The target is a polymerase nucleotidyl transferase domain-containing protein from the Terrabacteria group. The site spans helices, strands and loops, with a cluster of acidic side chains beside a hydrophobic patch.

Target sequence: MDMEKIREIAVPILQRHGVAKAFVFGSYAKGKQGEDSDIDILIEYAPGARKSLLTHAKLINELREALQKDVDVVTEASLSPYFREKVLRERRAIL

The starting binder is a nanobody: EVQLVESGGGVVQPGGSLRLSCAASGFTLSGFRMYWYRQAAGIERELIASITKKGFAQYVDSVKGRFTISRDNSENTMYLQMNSLRAEDTGLYYCTAEYFYVVDGKPRLDIYWGQGTLVTVSS

The predicted pose of the binder on its target:
Amino acid sequence: MDMEKIREIAVPILQRHGVAKAFVFGSYAKGKQGEDSDIDILIEYAPGARKSLLTHAKLINELREALQKDVDVVTEASLSPYFREKVLRERRAIL
Amino acid sequence: EVQLVESGGGVVQPGGSLRLSCAASGFTLSGFRMYWYRQAAGIERELIASITKKGFAQYVDSVKGRFTISRDNSENTMYLQMNSLRAEDTGLYYCTAEYFYVVDGKPRLDIYWGQGTLVTVSS
């Protein structure tokens, strides 16, 4: 699974959920992924998108199923100051 | 035996604080996404906080800024620090742990639940 395949599979799902921007970070962004590595995705919801913790969990599960891998989806607001600089430095755009 | 056990609930005055714990036994939390739910009497359970395997936390608006979810994989335990408690925070608090994997091309999600710990916020 490479970045182009992740983009192809994930972008339609992200768009259906009202996501305006998305980035891969972590091992997949750095090219250090193993066979069991999770896919880490940073998103920004579009203005006016309906979002809740439950709809966010639904997005995660749809991505898990489509990508056949575990997926973590986070927003910039959920990043602690400790992680924020690292994530923003290593991220690679997919949407 | 695989268990999640919540503790730390009790009675507290408005404005007070409590720290809930969710300890796992029989399995290792490090591979799990974790959640806190709460349930007030006569209402459906509400998902209030989540934490990823790597520690990224997310919250519903009603608790954001007052509650902090965290995990300590070395103690095999997740926590919920609850500050500035209000009467509407009264309820039974449950932790959950979920594990995603694929077997023969089929996605699976194992979910474990605790029994709950009661939080009462009253004058």

Numbering is sequential along each chain and follows no antibody scheme. However plausible, all structures and binding effects here are computed, not measured. Each round mutates the parent sequence, meaning the best binder so far.

## Round 1: K53I+A57S

In CDR2, Lys53 forms salt bridges with target Asp38 and Asp70, while Ala57 grazes target Ser78. Where does K53I+A57S stand relative to the parent sequence?

Behind it, by prediction. Ile53 only brushes target Asp70, and Ser57 adds little. Binder Arg33 gains a salt bridge to that aspartate and a hydrogen bond to the backbone of target Val71, but these probably cannot repay the lost lysine charge.

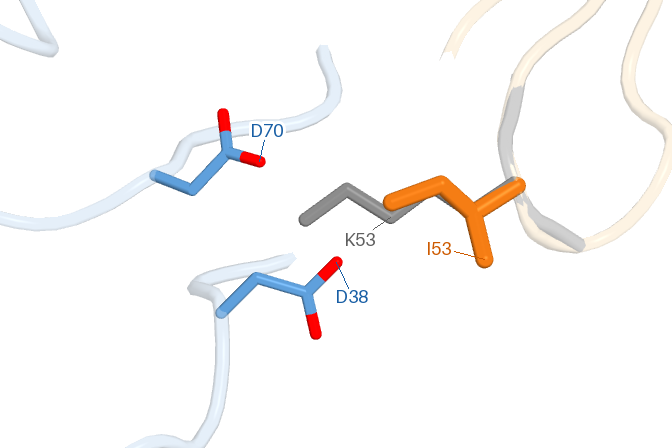
K53I beside target Asp38 and Asp70, with the old side chain gray, the new one orange and target residues blue. These views use one predicted model apiece and draw its polar contacts as dashes; the description keeps to bonds found in a majority of the models.

## Round 2: K54Y

Lys54 in CDR2 pairs with target Asp40. Is the K54Y variant a weaker or stronger partner?

Weaker, the prediction suggests. Tyr54 hydrogen-bonds to target Asp38, apparently a poor exchange for a salt bridge on this acidic surface.

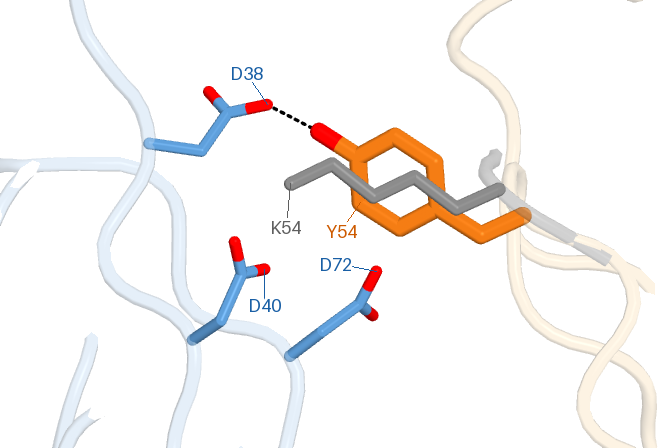
K54Y with target Asp38, Asp40 and Asp72.

## Round 3: F56W+F100R

Phe56 in CDR2 nestles among target Phe25, Val74, Leu79 and Phe83, and Phe100 in CDR3 lies against target Arg64, Lys69 and Asp70. What is the expected outcome of F56W+F100R?

Probably much diminished binding. The binder cannot be placed reliably on the target, so there are no contacts to interpret, and this round alone cannot assign blame.

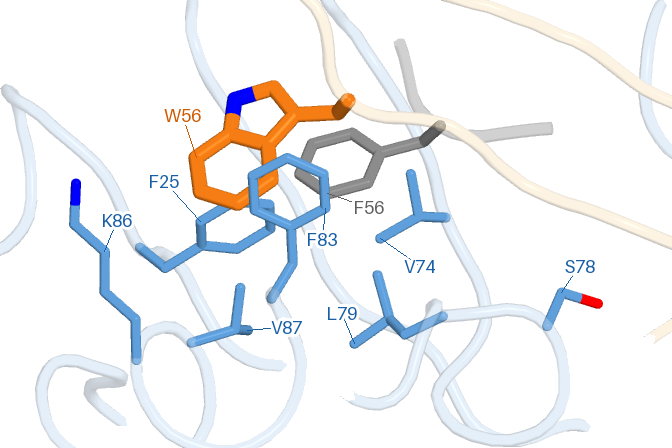
F56W with target residues including Phe25, Val74, Leu79 and Phe83.

## Round 4: E98D+L109R

In CDR3, Glu98 forms a salt bridge with target Arg64, and Leu109 skims target Asn61 and Arg64. Does E98D+L109R weaken the interaction?

No, the modelled interaction tightens, and both mutations enter the parent sequence. The shorter Asp98 keeps the bridge, and binder Arg33 now leans on target Ile60. Arg109 sits near target Arg64, where like charges should repel, so the contacts do not readily explain the gain.

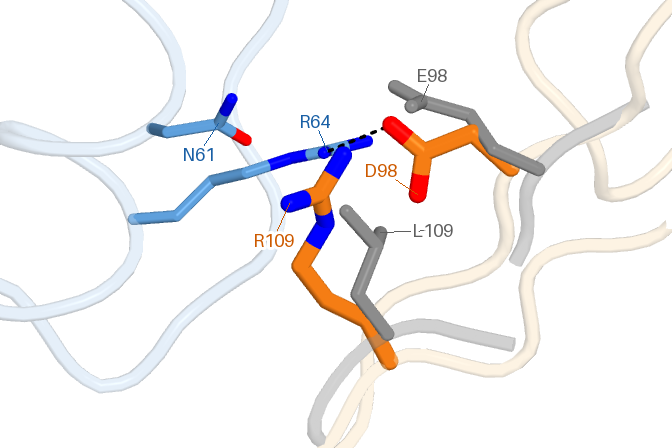
E98D+L109R with target Asn61 and Arg64.

## Round 5: D98Y+R109S

Binder Asp98 pairs with target Arg64, and binder Arg109 lies close by. True or false: would D98Y+R109S outperform the parent sequence?

False, it is predicted to underperform badly. Tyr98 rests on target Arg64 without a complementary charge, and Ser109 finds no lasting partner. Binder Arg33 and Val102 also lose their packing against target Ile60 and Gln68, respectively. The missing salt bridge may contribute, but the mutations are not separated.

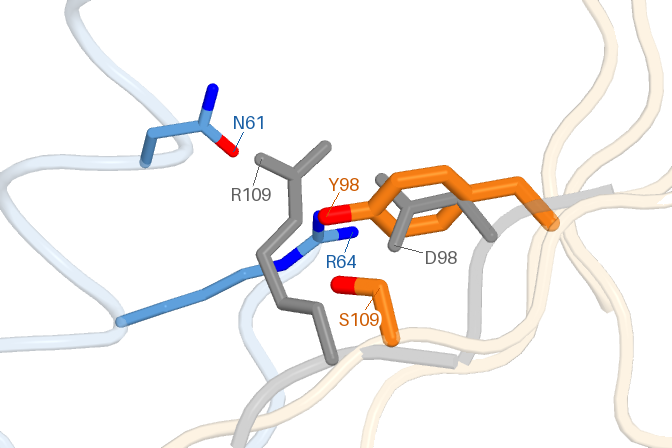
D98Y+R109S with target Asn61 and Arg64.

## Round 6: P107H+R109Q

In CDR3, Pro107 rests against target Glu65, and Arg109 neighbours target Arg64. How does P107H+R109Q compare with the parent sequence?

It is expected to fall far short. His107 meets target Gln68, which binder Val102 releases, and Gln109 only grazes target Asn61 and Arg64. Losing the rigid proline, the arginine or both may unsettle the loop.

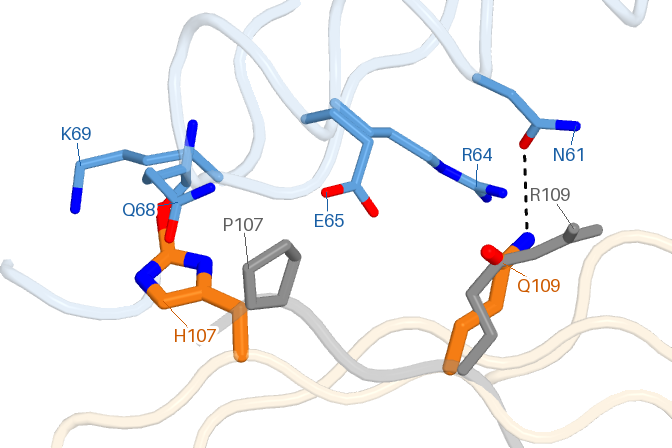
P107H+R109Q with target Asn61, Arg64, Glu65 and Gln68.

## Round 7: Q58A+R109L

Gln58 in CDR2 hydrogen-bonds to target His56 and touches target Ser78, while binder Arg109 lies near target Arg64. Where does Q58A+R109L stand against the parent sequence?

Behind it in predicted binding. Ala58 just reaches target Leu53, Leu109 skims target Asn61 and Arg64, and binder Arg33 leaves target Ile60. Either the lost hydrogen bond or the return to leucine could be responsible.

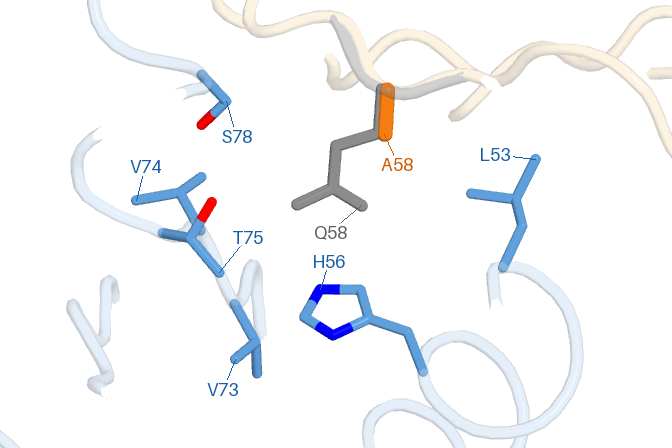
Q58A with target residues including Leu53, His56 and Ser78.

## Round 8: F56G+Y59R

In CDR2, Phe56 covers the target's hydrophobic patch, and Tyr59 lightly touches target Leu53. Does F56G+Y59R make a weaker or stronger partner?

Much weaker, as modelled. Neither new residue holds a steady contact, although binder Gln58 settles against target Leu53. Removing the aromatic ring from the patch is the likelier cause, but it is not tested alone.

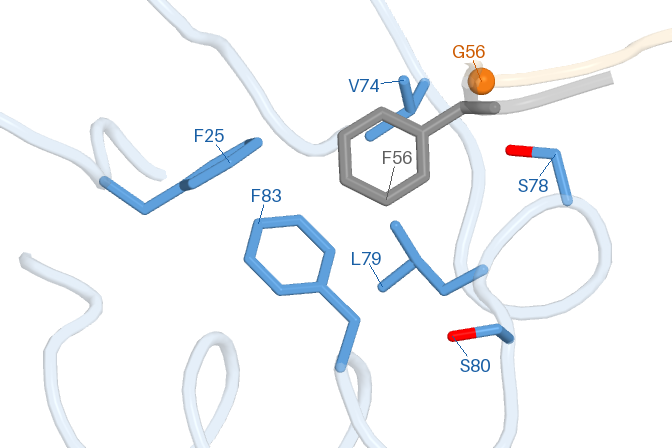
F56G with target residues including Phe25, Val74, Leu79 and Phe83.

## Round 9: P107E

Binder Pro107 sits against target Glu65. What binding outcome is expected of P107E?

Probably a loss of predicted binding. Glu107 gains a hydrogen bond to target Gln68 but brings a negative charge close to target Glu65. Repulsion, perhaps with a looser loop, seems to outweigh the new bond.

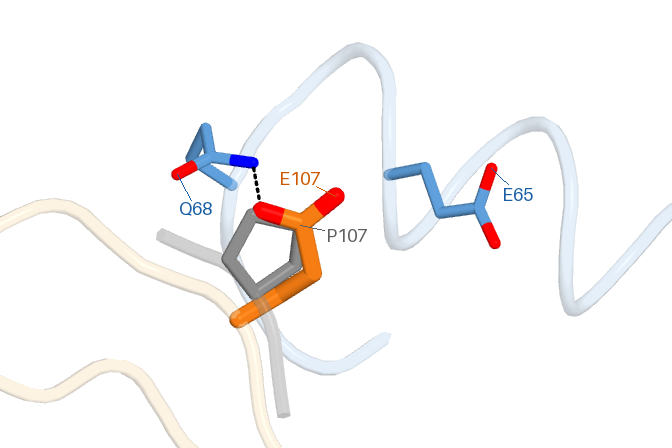
P107E with target Glu65 and Gln68.

## Round 10: G105Y

Gly105 in CDR3 makes only glancing contact with target Gln68. Does G105Y weaken the interaction?

No, the computed interaction is essentially unaffected, and glycine stays. Tyr105 makes the same faint contact, suggesting that this position has room for a ring but offers it little to grip.

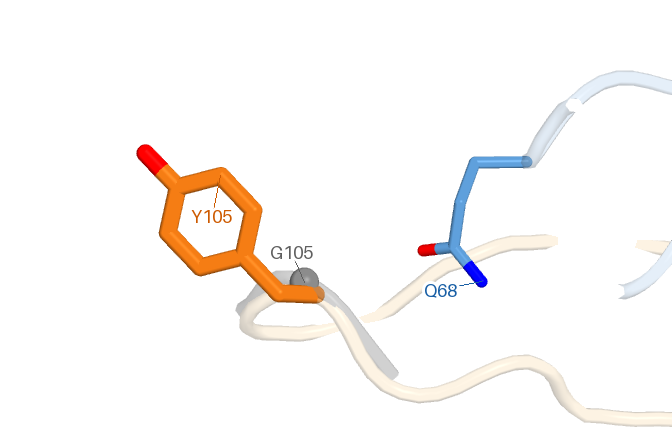
G105Y with target Gln68.

## Round 11: R33N+R109I

Arg33 in CDR1 forms a salt bridge with target Asp72, hydrogen-bonds to the backbone of target Val71 and leans on target Ile60. Like binder Arg109, it is near target Arg64. Is it true that R33N+R109I would outperform the parent sequence?

No, it is predicted to do far worse. Asn33 hardly reaches target Arg64, Asp70 and Asp72, and Ile109 just brushes target Asn61. Asparagine probably lacks the reach and charge needed here, though the change at 109 may share the blame.

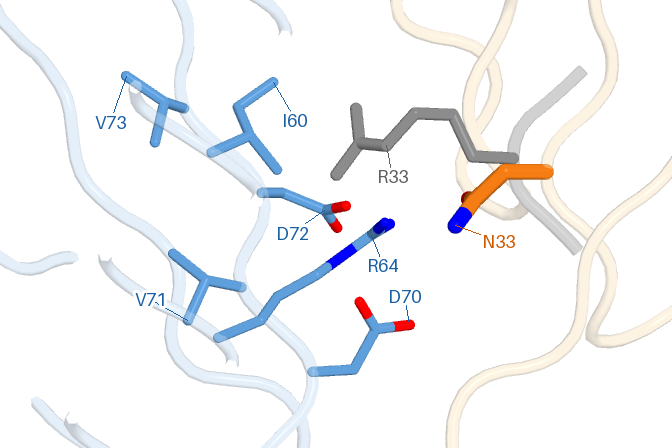
R33N with target residues including Ile60, Arg64, Val71 and Asp72.

## Round 12: Q58A

Binder Gln58 hydrogen-bonds to target His56 and lies against target Ser78. How does Q58A alone affect the binder?

It is expected to match the parent sequence, which keeps glutamine. Ala58 merely grazes target Leu53, so the glutamine's side-chain contacts appear dispensable. This points to R109L as the likely source of the loss in round 7.

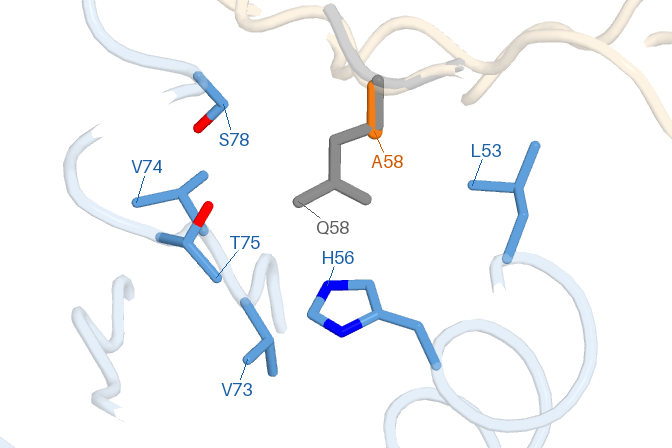
Q58A with target residues including Leu53, His56 and Ser78.

## Round 13: T52I+G105Y

Thr52 in CDR2 rests against target Asp72, and binder Gly105 skims target Gln68. Where does T52I+G105Y stand relative to the parent sequence?

Far behind, by prediction. Both new residues keep those contacts and binder Lys54 adds packing against target Asp40, but binder Arg33 and Gln58 lose theirs against target Ile60 and His56. Since G105Y alone is neutral, the likely culprit is isoleucine, which sets nonpolar bulk against a carboxylate.

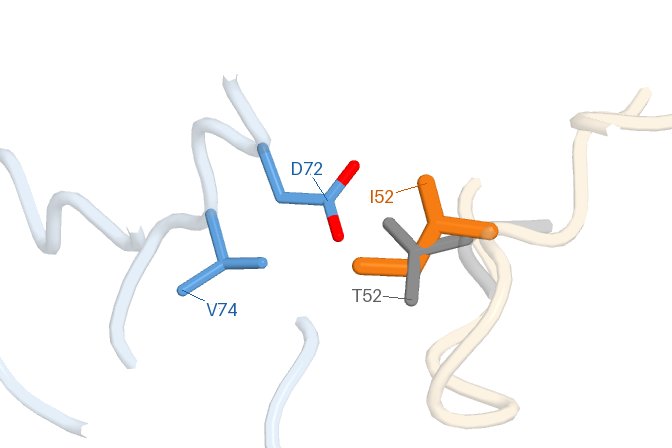
T52I with target Asp72 and Val74.

## Round 14: F56W

Binder Phe56 contacts target Phe25, Val74, Leu79 and Phe83. Is the F56W variant a weaker or stronger partner?

Apparently neither, as modelled, and phenylalanine stays. Trp56 loses target Phe83 but covers the rest of the patch, which seems to accept either ring. That implicates F100R in round 3.

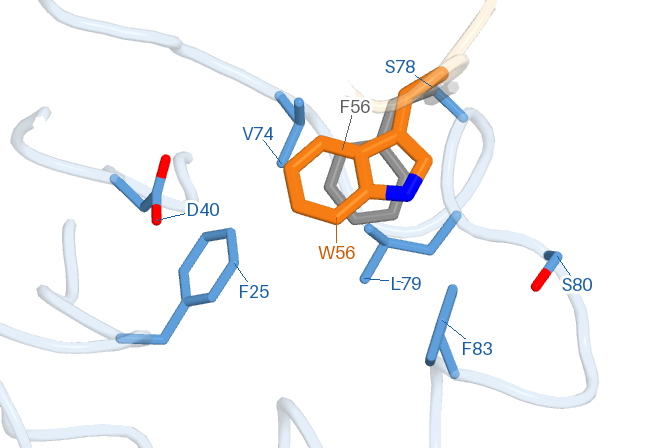
F56W with target residues including Phe25, Val74, Leu79 and Phe83.

## Round 15: R109N

Binder Arg109 holds its positive charge near target Arg64. What is the expected outcome of R109N?

Probably a large drop in predicted binding. Asn109 scarcely reaches target Arg64, and binder Arg33 slips off target Ile60. This single mutation shows that the arginine matters despite the apparent repulsion. It may help seat the neighbouring loops, but the contacts leave the reason unclear.

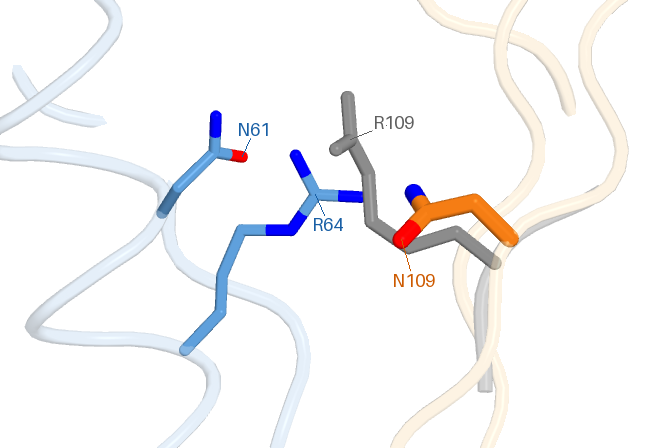
R109N with target Asn61 and Arg64.

## Round 16: A57I

Ala57 in CDR2 lies just within reach of target Ser78. Does A57I weaken the interaction?

No, predicted binding is about the same, and alanine is kept. Ile57 makes equally light contact, so its extra bulk probably points away from the interface.

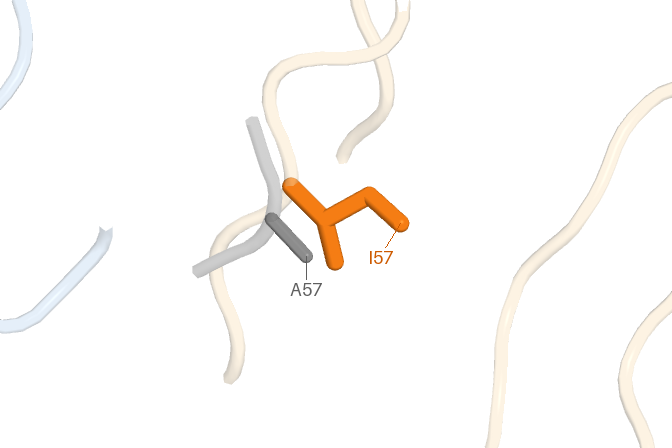
A57I, with no target residue close enough to be drawn.

## Round 17: V102T+R109Q

In CDR3, Val102 presses against target Gln68, and Arg109 neighbours target Arg64. True or false: would V102T+R109Q outperform the parent sequence?

False, its computed binding is far weaker. Thr102 keeps only a trace of the contact with target Gln68, while Gln109 hydrogen-bonds to target Asn61. Given round 15, losing the arginine could explain much of this, leaving the cost of threonine uncertain.

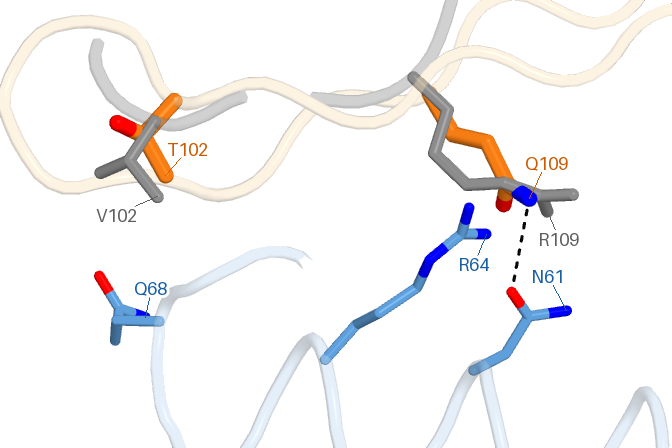
V102T+R109Q with target Asn61, Arg64 and Gln68.

## Round 18: T52S

Binder Thr52 sits against target Asp72. How does T52S compare with the parent sequence?

It is predicted to outperform it, and the mutation is carried forward. Ser52 hydrogen-bonds to target Asp72, and binder Arg109 gains packing against target Asn61. Dropping the methyl group probably lets the hydroxyl turn toward the carboxylate, which also fits the poor showing of isoleucine here.

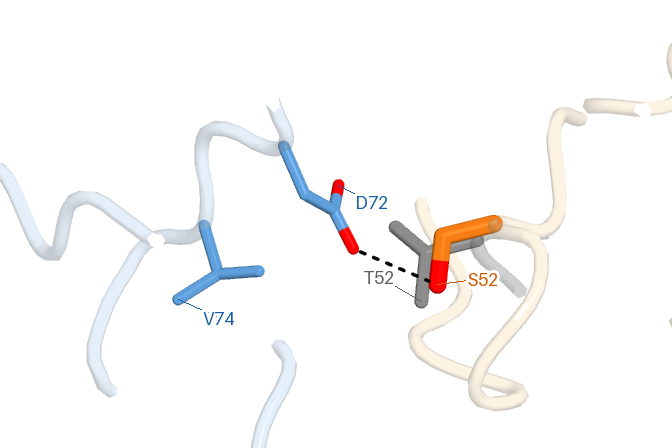
T52S with target Asp72 and Val74.

## Round 19: F100D

Binder Phe100 lies across target Arg64, Lys69 and Asp70. Where does F100D stand relative to the parent sequence?

Far behind in predicted binding, with no trustworthy arrangement of the complex. The variant carrying arginine here fares similarly, so this surface probably needs a broad ring against its side chains more than a charge of either sign.

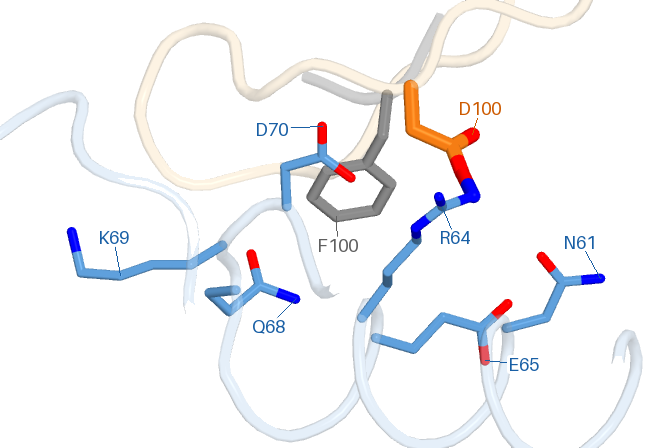
F100D with target residues including Arg64, Lys69 and Asp70.

## What does this target want from a binder?

The best design carries T52S+E98D+L109R and is predicted to bind far better than the start, with a confidently modelled interface.

Its sequence is: EVQLVESGGGVVQPGGSLRLSCAASGFTLSGFRMYWYRQAAGIERELIASISKKGFAQYVDSVKGRFTISRDNSENTMYLQMNSLRAEDTGLYYCTADYFYVVDGKPRRDIYWGQGTLVTVSS

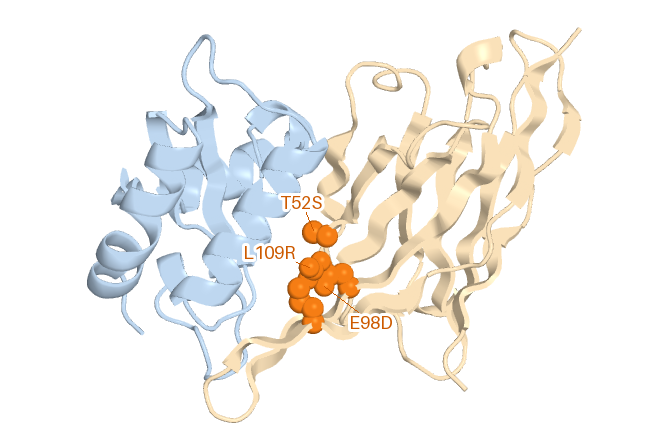
The whole final complex, with the target pale blue, the binder pale orange and side chains that differ from the start as orange spheres.

The predictions favor long, positive side chains facing the acidic cluster: binder Arg33 at target Asp72, Lys53 at target Asp38 and Asp70, and Lys54 at target Asp40. Beside them, binder position 52 does best with serine's small hydroxyl. They also favor aromatic rings in the binder, with phenylalanine or tryptophan at 56 on the hydrophobic patch and phenylalanine at 100. Framework Leu47 and Val60 contact target Leu53, though neither is varied.

In CDR3, the favored set is Asp98 paired with target Arg64, Val102 against target Gln68, Pro107 against target Glu65, and Arg109, which hydrogen-bonds to target Asn61 in the best design. Every variant that gives up this arginine is predicted to bind worse, so a nearby like charge is not enough reason to remove a residue.

The predictions argue against neutralizing the salt bridges, adding nonpolar bulk at binder position 52, removing the ring at 56, putting a charge at 100 or placing an acid at 107. Binder positions 57, 58 and 105 tolerate the single mutations tried, but gain nothing from them.